Side-chain swaps in a minibinder against a Bacillales nucleotidyltransferase domain

How does a small protein hold a surface where acidic groups, exposed backbone and nonpolar side chains lie side by side? Each polar group it covers loses water and needs a new partner, while the nonpolar parts need a close fit. That was the problem posed by a site on the polymerase beta nucleotidyltransferase domain-containing protein from Bacillales.

The target sequence was: MEHYSAGRDAILSSLKEVVTQELDSRHVRVYLFGSWAKGTEKQSSDIDLAIETERDLDASAWNRLLEAIEESTVPYHVDVVDLQSADPAFTRQVKREGLVWKDFTNV

The starting minibinder, 89 residues long, was: MRRYRRYARQPRFLRQYRVLRRFRPSGNAREDERVFIRAFRILLRAGHPGAYDLYLEVYDIYRNDRERLIREMRRIARRILRLFEEVMQ

The predicted pose of the binder on its target:
Amino acid sequence: MEHYSAGRDAILSSLKEVVTQELDSRHVRVYLFGSWAKGTEKQSSDIDLAIETERDLDASAWNRLLEAIEESTVPYHVDVVDLQSADPAFTRQVKREGLVWKDFTNV
Amino acid sequence: MRRYRRYARQPRFLRQYRVLRRFRPSGNAREDERVFIRAFRILLRAGHPGAYDLYLEVYDIYRNDRERLIREMRRIARRILRLFEEVMQ
């Protein structure tokens, strides 16, 4: 197995910080999934995120999230999936296998 | 190497290549850093074998030595540009 050094962890930590800061006040859950979650990513692999909502995240919030990711120092394309519009089998797989980066805020 | 050539025809690649060729520090290190990040996204997506290591080197400088980053921006831009030129060949 190829050892990915502090660079991989730093990239994921940077992305996690951007996403959680942007969504801090929102009632959503964020998952890392796919090859980066499994540790099987290649150097050209997109980073896969999934957003779980109980209510729709409005268009402004989506655009601000995508813009924040684009303006970050993360050097990979980030694919963000809305689980509310995904098929149920995919959603179950993400919830079972994904790494939770941010949980719902219950205040 | 032939895998990379299709990326060299994309308008986004060519625009970023021209930006790098004419690169001058803008006086805003954050803006200049974003120029480099956009270039790395293109090179990594193309699968250039040297892109990841160069990104890590530049990222380490950014996190640990902002004065060095500012002093070396033109040299960094030329190193990134060389990788673009390799994709174009």

Every structure and binding effect here was computed, and none was measured.

The binder faced the target with its third and fourth helices, largely along the target's E70 to Y76, where a helix runs into a loop. In each round, a script made one swap in the best design so far, and the swap was carried forward only if predicted binding improved.

1. We began with R to I at position 41, in helix 3. The arginine had hydrogen-bonded to the backbone of target E70, S72 and V74, formed a salt bridge with E70 and rested against P75. Predicted affinity fell relative to the start. The variant had no reliable placement on the target, probably because isoleucine's side chain offers neither charge nor hydrogen bonds.

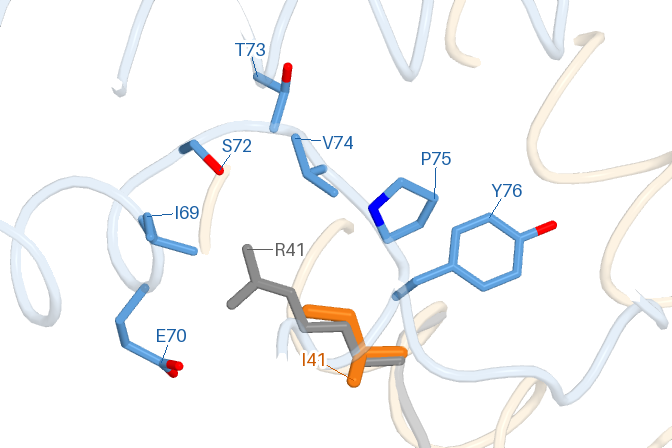
R to I at position 41, laid onto the earlier pose near target E70, S72 and V74, with the old side chain gray, the new one orange and target residues blue. Throughout, dashed lines are the polar contacts of just the one model drawn; the description keeps to bonds found in a majority of the models.

2. Next came I to L at position 37, in helix 3, where isoleucine lay against target T73. Against the best design so far, the variant lost on predicted binding. Its position on the target was uncertain. These residues are isomers, so shape presumably mattered.

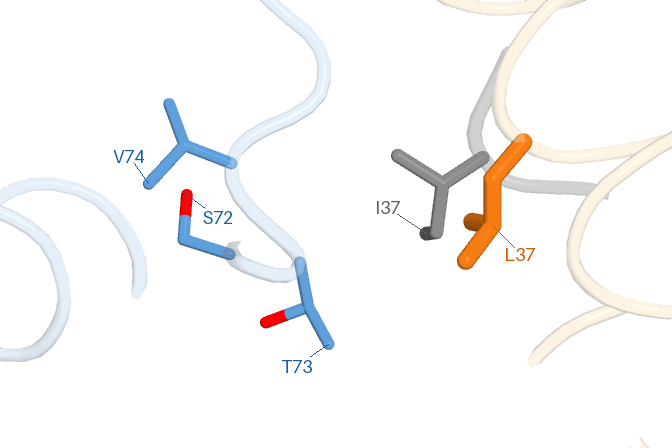
I to L at position 37, beside target S72, T73 and V74.

3. F to L at position 40 replaced a helix 3 ring that only grazed target P75. The swap was predicted to hinder binding, and no dependable complex emerged. So faint a contact hardly explained the loss; the ring may have supported the binder's own fold.

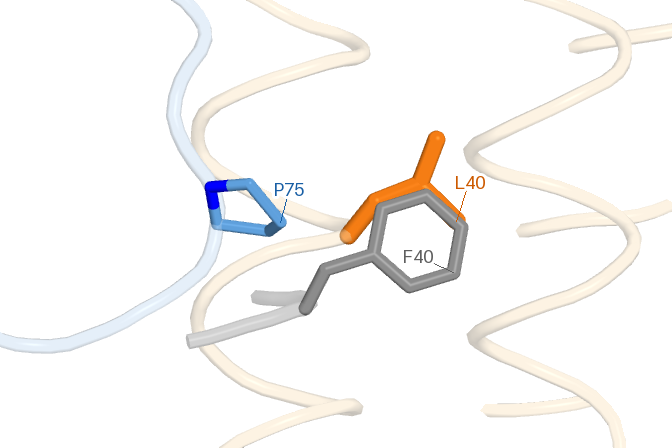
F to L at position 40, beside target P75.

4. In helix 4, Y to S at position 55 replaced a tyrosine that touched target I11 and P75 and hydrogen-bonded to the T73 backbone. In the prediction, this binder underperformed the best design so far. Its contacts could not be assigned, but serine was probably too short to reach those partners.

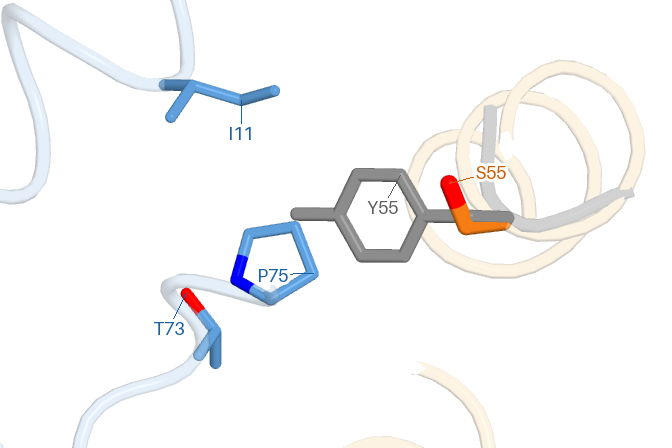
Y to S at position 55, overlaid on the earlier pose with target I11, T73 and P75.

5. Y to T at position 52, also in helix 4, changed a residue nestled against target Y4, Q43 and Y76. It yielded a binder expected to grip less firmly than the best design so far. No clear binding arrangement appeared, plausibly because threonine covered less surface than the ring.

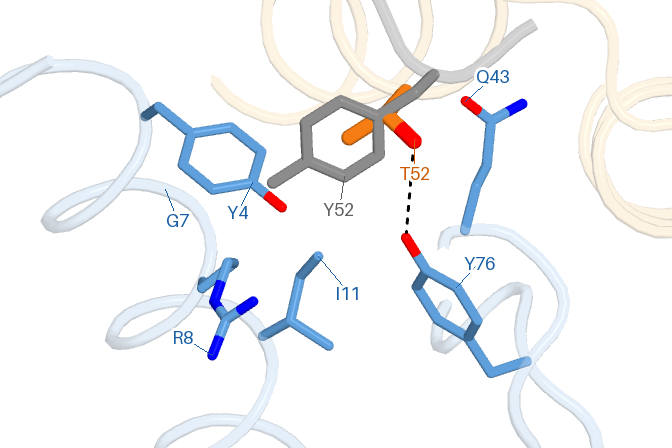
Y to T at position 52, near target Y4, Q43 and Y76.

6. M to L at position 88 altered a helix 5 residue with no lasting target contact. Carrying it, the binder was probably no different in predicted strength, and methionine stayed. Leucine made no consistent contact either, which likely explained the tie.

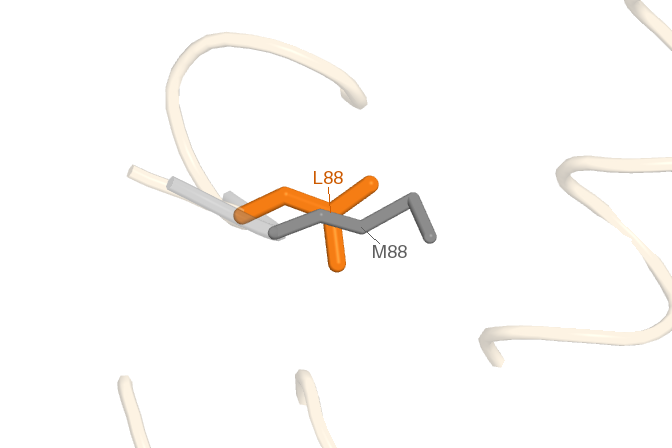
M to L at position 88, with no target residue near enough to draw.

7. I to H at position 37 exchanged the isoleucine on target T73 for a polar ring. Computed affinity dropped below that of the best design so far. The complex was poorly defined, and histidine may have been a poor match for threonine's small nonpolar face.

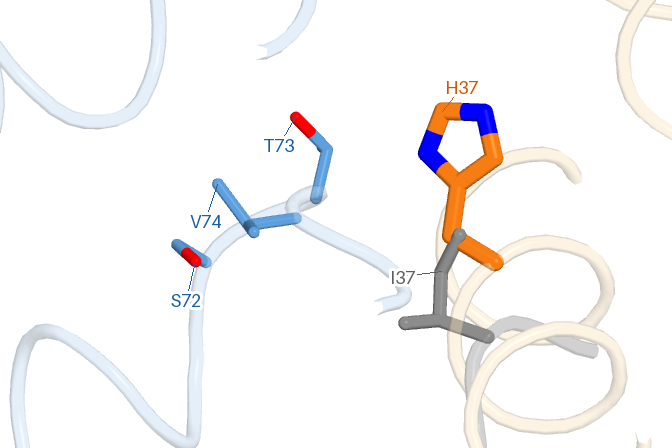
I to H at position 37, near target S72, T73 and V74.

8. I to R at position 37 put a long, positive side chain in place of that same contact with target T73. The predicted advantage went to the best design so far. The variant found no convincing placement, suggesting that charge could not stand in for compact packing, despite the site's acidic residues.

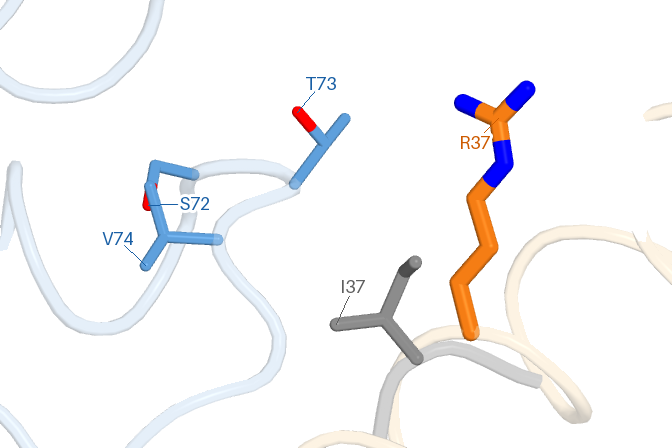
I to R at position 37, alongside target S72, T73 and V74.

9. R to D at position 41 reversed the charge of the residue that held target E70 and the adjoining backbone. This hindered modelled binding and left the contacts unresolved. Aspartate could not donate those hydrogen bonds and may also have been repelled by E70.

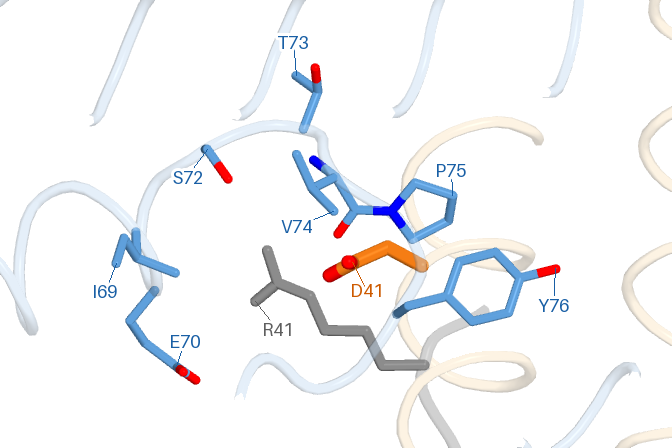
R to D at position 41, with target residues I69 through Y76.

10. L to K at position 44, in helix 3, replaced a leucine seated on target P75 and Y76. Assessed by computation, the binder fell short of the best design so far. No trustworthy structure of the pair resulted. Pressing a charge against those two rings was probably costly.

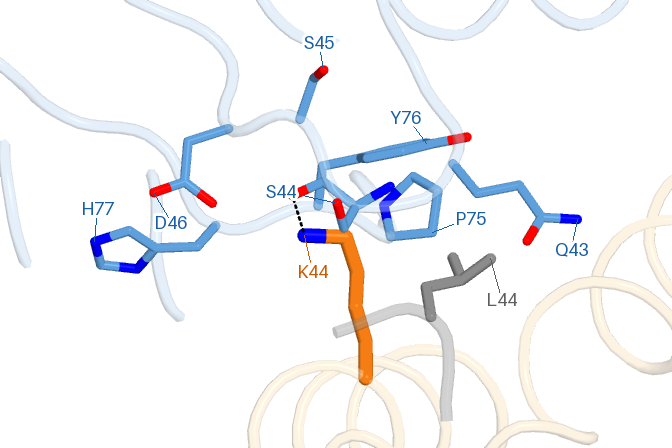
L to K at position 44, near target Q43, D46, P75 and Y76.

11. I to N at position 37 traded the hydrocarbon touching target T73 for a small amide. The resulting binder was predicted to hold less firmly than the best design so far, and where it sat was unclear. Taken with leucine, histidine and arginine, this suggested a need for both isoleucine's nonpolar surface and its particular branching.

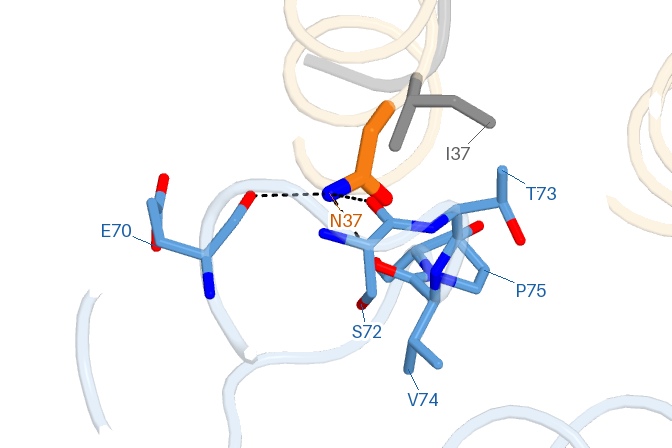
I to N at position 37, near target S72, T73 and V74.

12. R to V at position 41 put a short, branched residue where arginine had reached target E70 and the loop backbone. By prediction, this was probably a weaker binder than the best design so far. It lacked a well-defined placement, presumably because valine, like isoleucine, left those polar groups without a partner.

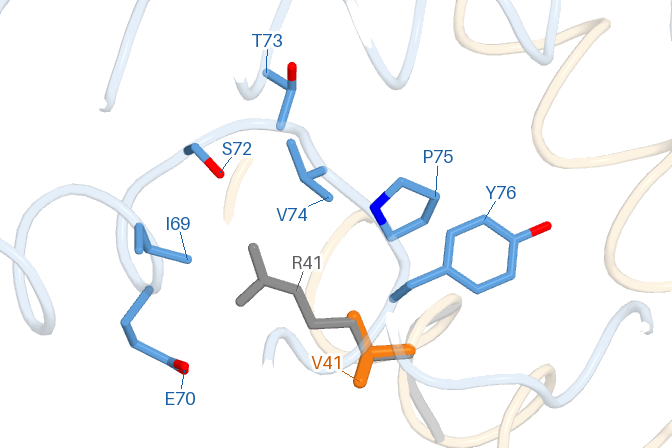
R to V at position 41, superimposed on the earlier pose near target E70, S72 and V74.

13. R to Y at position 41 offered a ring and a hydroxyl to the same target groups on E70, S72 and V74. Expected affinity declined from the best design so far, with no dependable contacts to inspect. Bulk and a single donor apparently could not replace a positive charge with several donors.

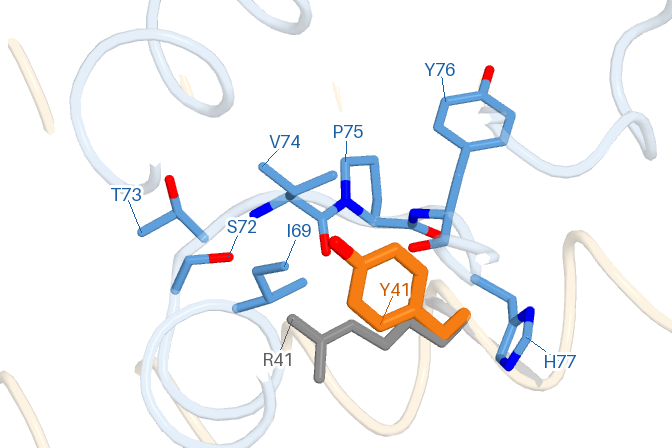
R to Y at position 41, laid over the earlier pose near target S72, V74 and P75.

14. G to D at position 47 changed the loop between helices 3 and 4, where glycine had made no regular target contact. The variant had a large predicted advantage and became the best design so far. Aspartate only brushed target Q43 and S44, while binder Y62 gained a contact with target T73. These contacts did not readily explain so large a gain; perhaps aspartate steadied the loop and helped seat the helices.

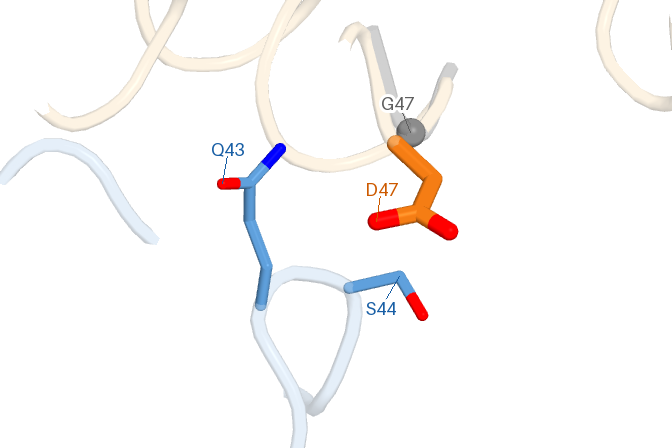
G to D at position 47, beside target Q43 and S44.

15. D to T at position 47 then replaced that aspartate and its light touch on target Q43 and S44. The swap greatly hindered predicted binding, so aspartate stayed. The variant could not be placed with confidence. Aspartate's charge or backbone preferences may have suited this loop in a way that neither threonine nor glycine did.

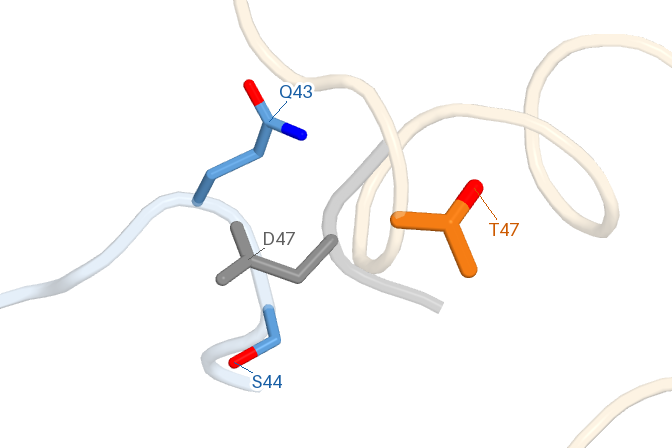
D to T at position 47, overlaid on the earlier pose with target Q43 and S44.

16. Y to F at position 52 removed the hydroxyl from a tyrosine that by now leaned only on target Y4. The modelled binder outperformed the best design so far, and the swap was kept. Phenylalanine met both Y4 and G7 of the target. Together with the threonine result, this suggested that the ring was useful and fitted more closely without its polar tip.

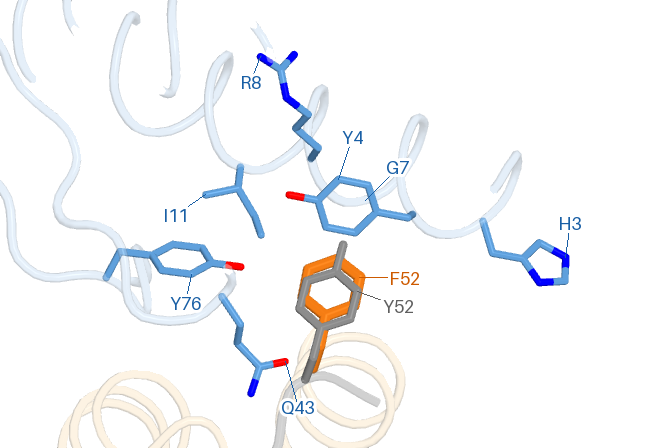
Y to F at position 52, near target Y4, G7, Q43 and Y76.

17. E to F at position 33 replaced a helix 3 glutamate that had no persistent target partner. It gave a binder predicted to grip more firmly than the best design so far, and it too was carried forward. The ring settled against target T73, probably extending the nonpolar cover there. Removing a negative charge near an acidic site may also have helped.

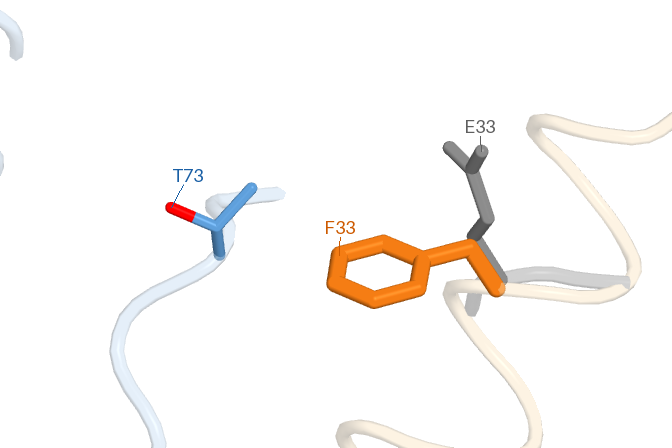
E to F at position 33, beside target T73.

18. Y to L at position 59, in helix 4, changed another residue resting on target T73. With leucine, predicted binding was about the same as for the best design so far, so tyrosine stayed. Leucine kept the T73 contact, which apparently required neither ring nor hydroxyl.

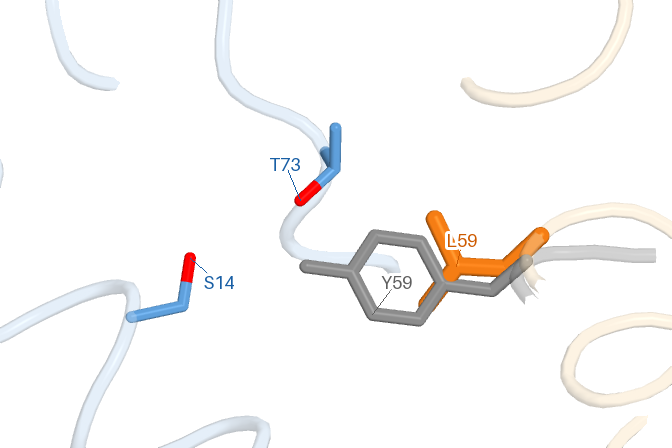
Y to L at position 59, near target S14 and T73.

The best design overall came from round 17 and combined G to D at position 47, Y to F at position 52 and E to F at position 33. It was predicted to bind far better than the start, with a confidently modelled interface.

Its sequence was: MRRYRRYARQPRFLRQYRVLRRFRPSGNAREDFRVFIRAFRILLRADHPGAFDLYLEVYDIYRNDRERLIREMRRIARRILRLFEEVMQ

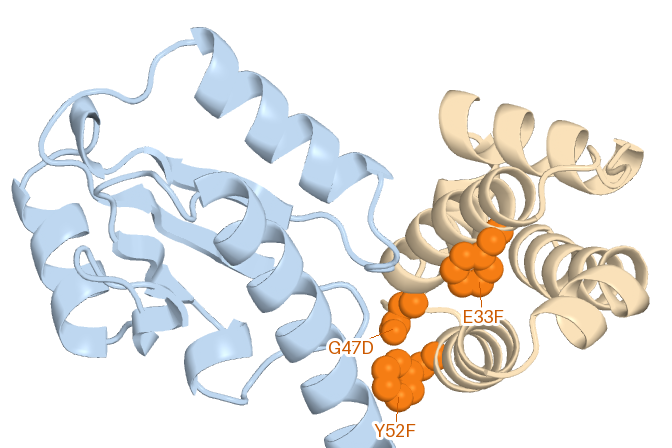
The whole final complex, with the target pale blue, the binder pale orange and side chains that differ from the start as orange spheres.

So what did this target want from a binder? The predictions favored arginine at binder position 41, pairing with target E70 and bonding to the backbone of E70, S72 and V74. Around it they favored closely fitted, largely nonpolar side chains: binder I37 and F33 on target T73, binder L44 on target P75 and Y76, and binder F52 on target Y4 and G7. Binder Y55 served both needs, covering target I11 and P75 while bonding to the T73 backbone. Binder R34 and R45 added modelled salt bridges to target E71 and D46, respectively, though neither was varied.

The predictions also favored binder D47 strongly, and F40 over leucine, although both made little contact, while positions 59 and 88 tolerated leucine. They argued against trading away the binder's R41, reshaping I37 even to its isomer, putting lysine at position 44, shrinking the rings at 52 and 55 to small polar residues, or using glycine or threonine at position 47.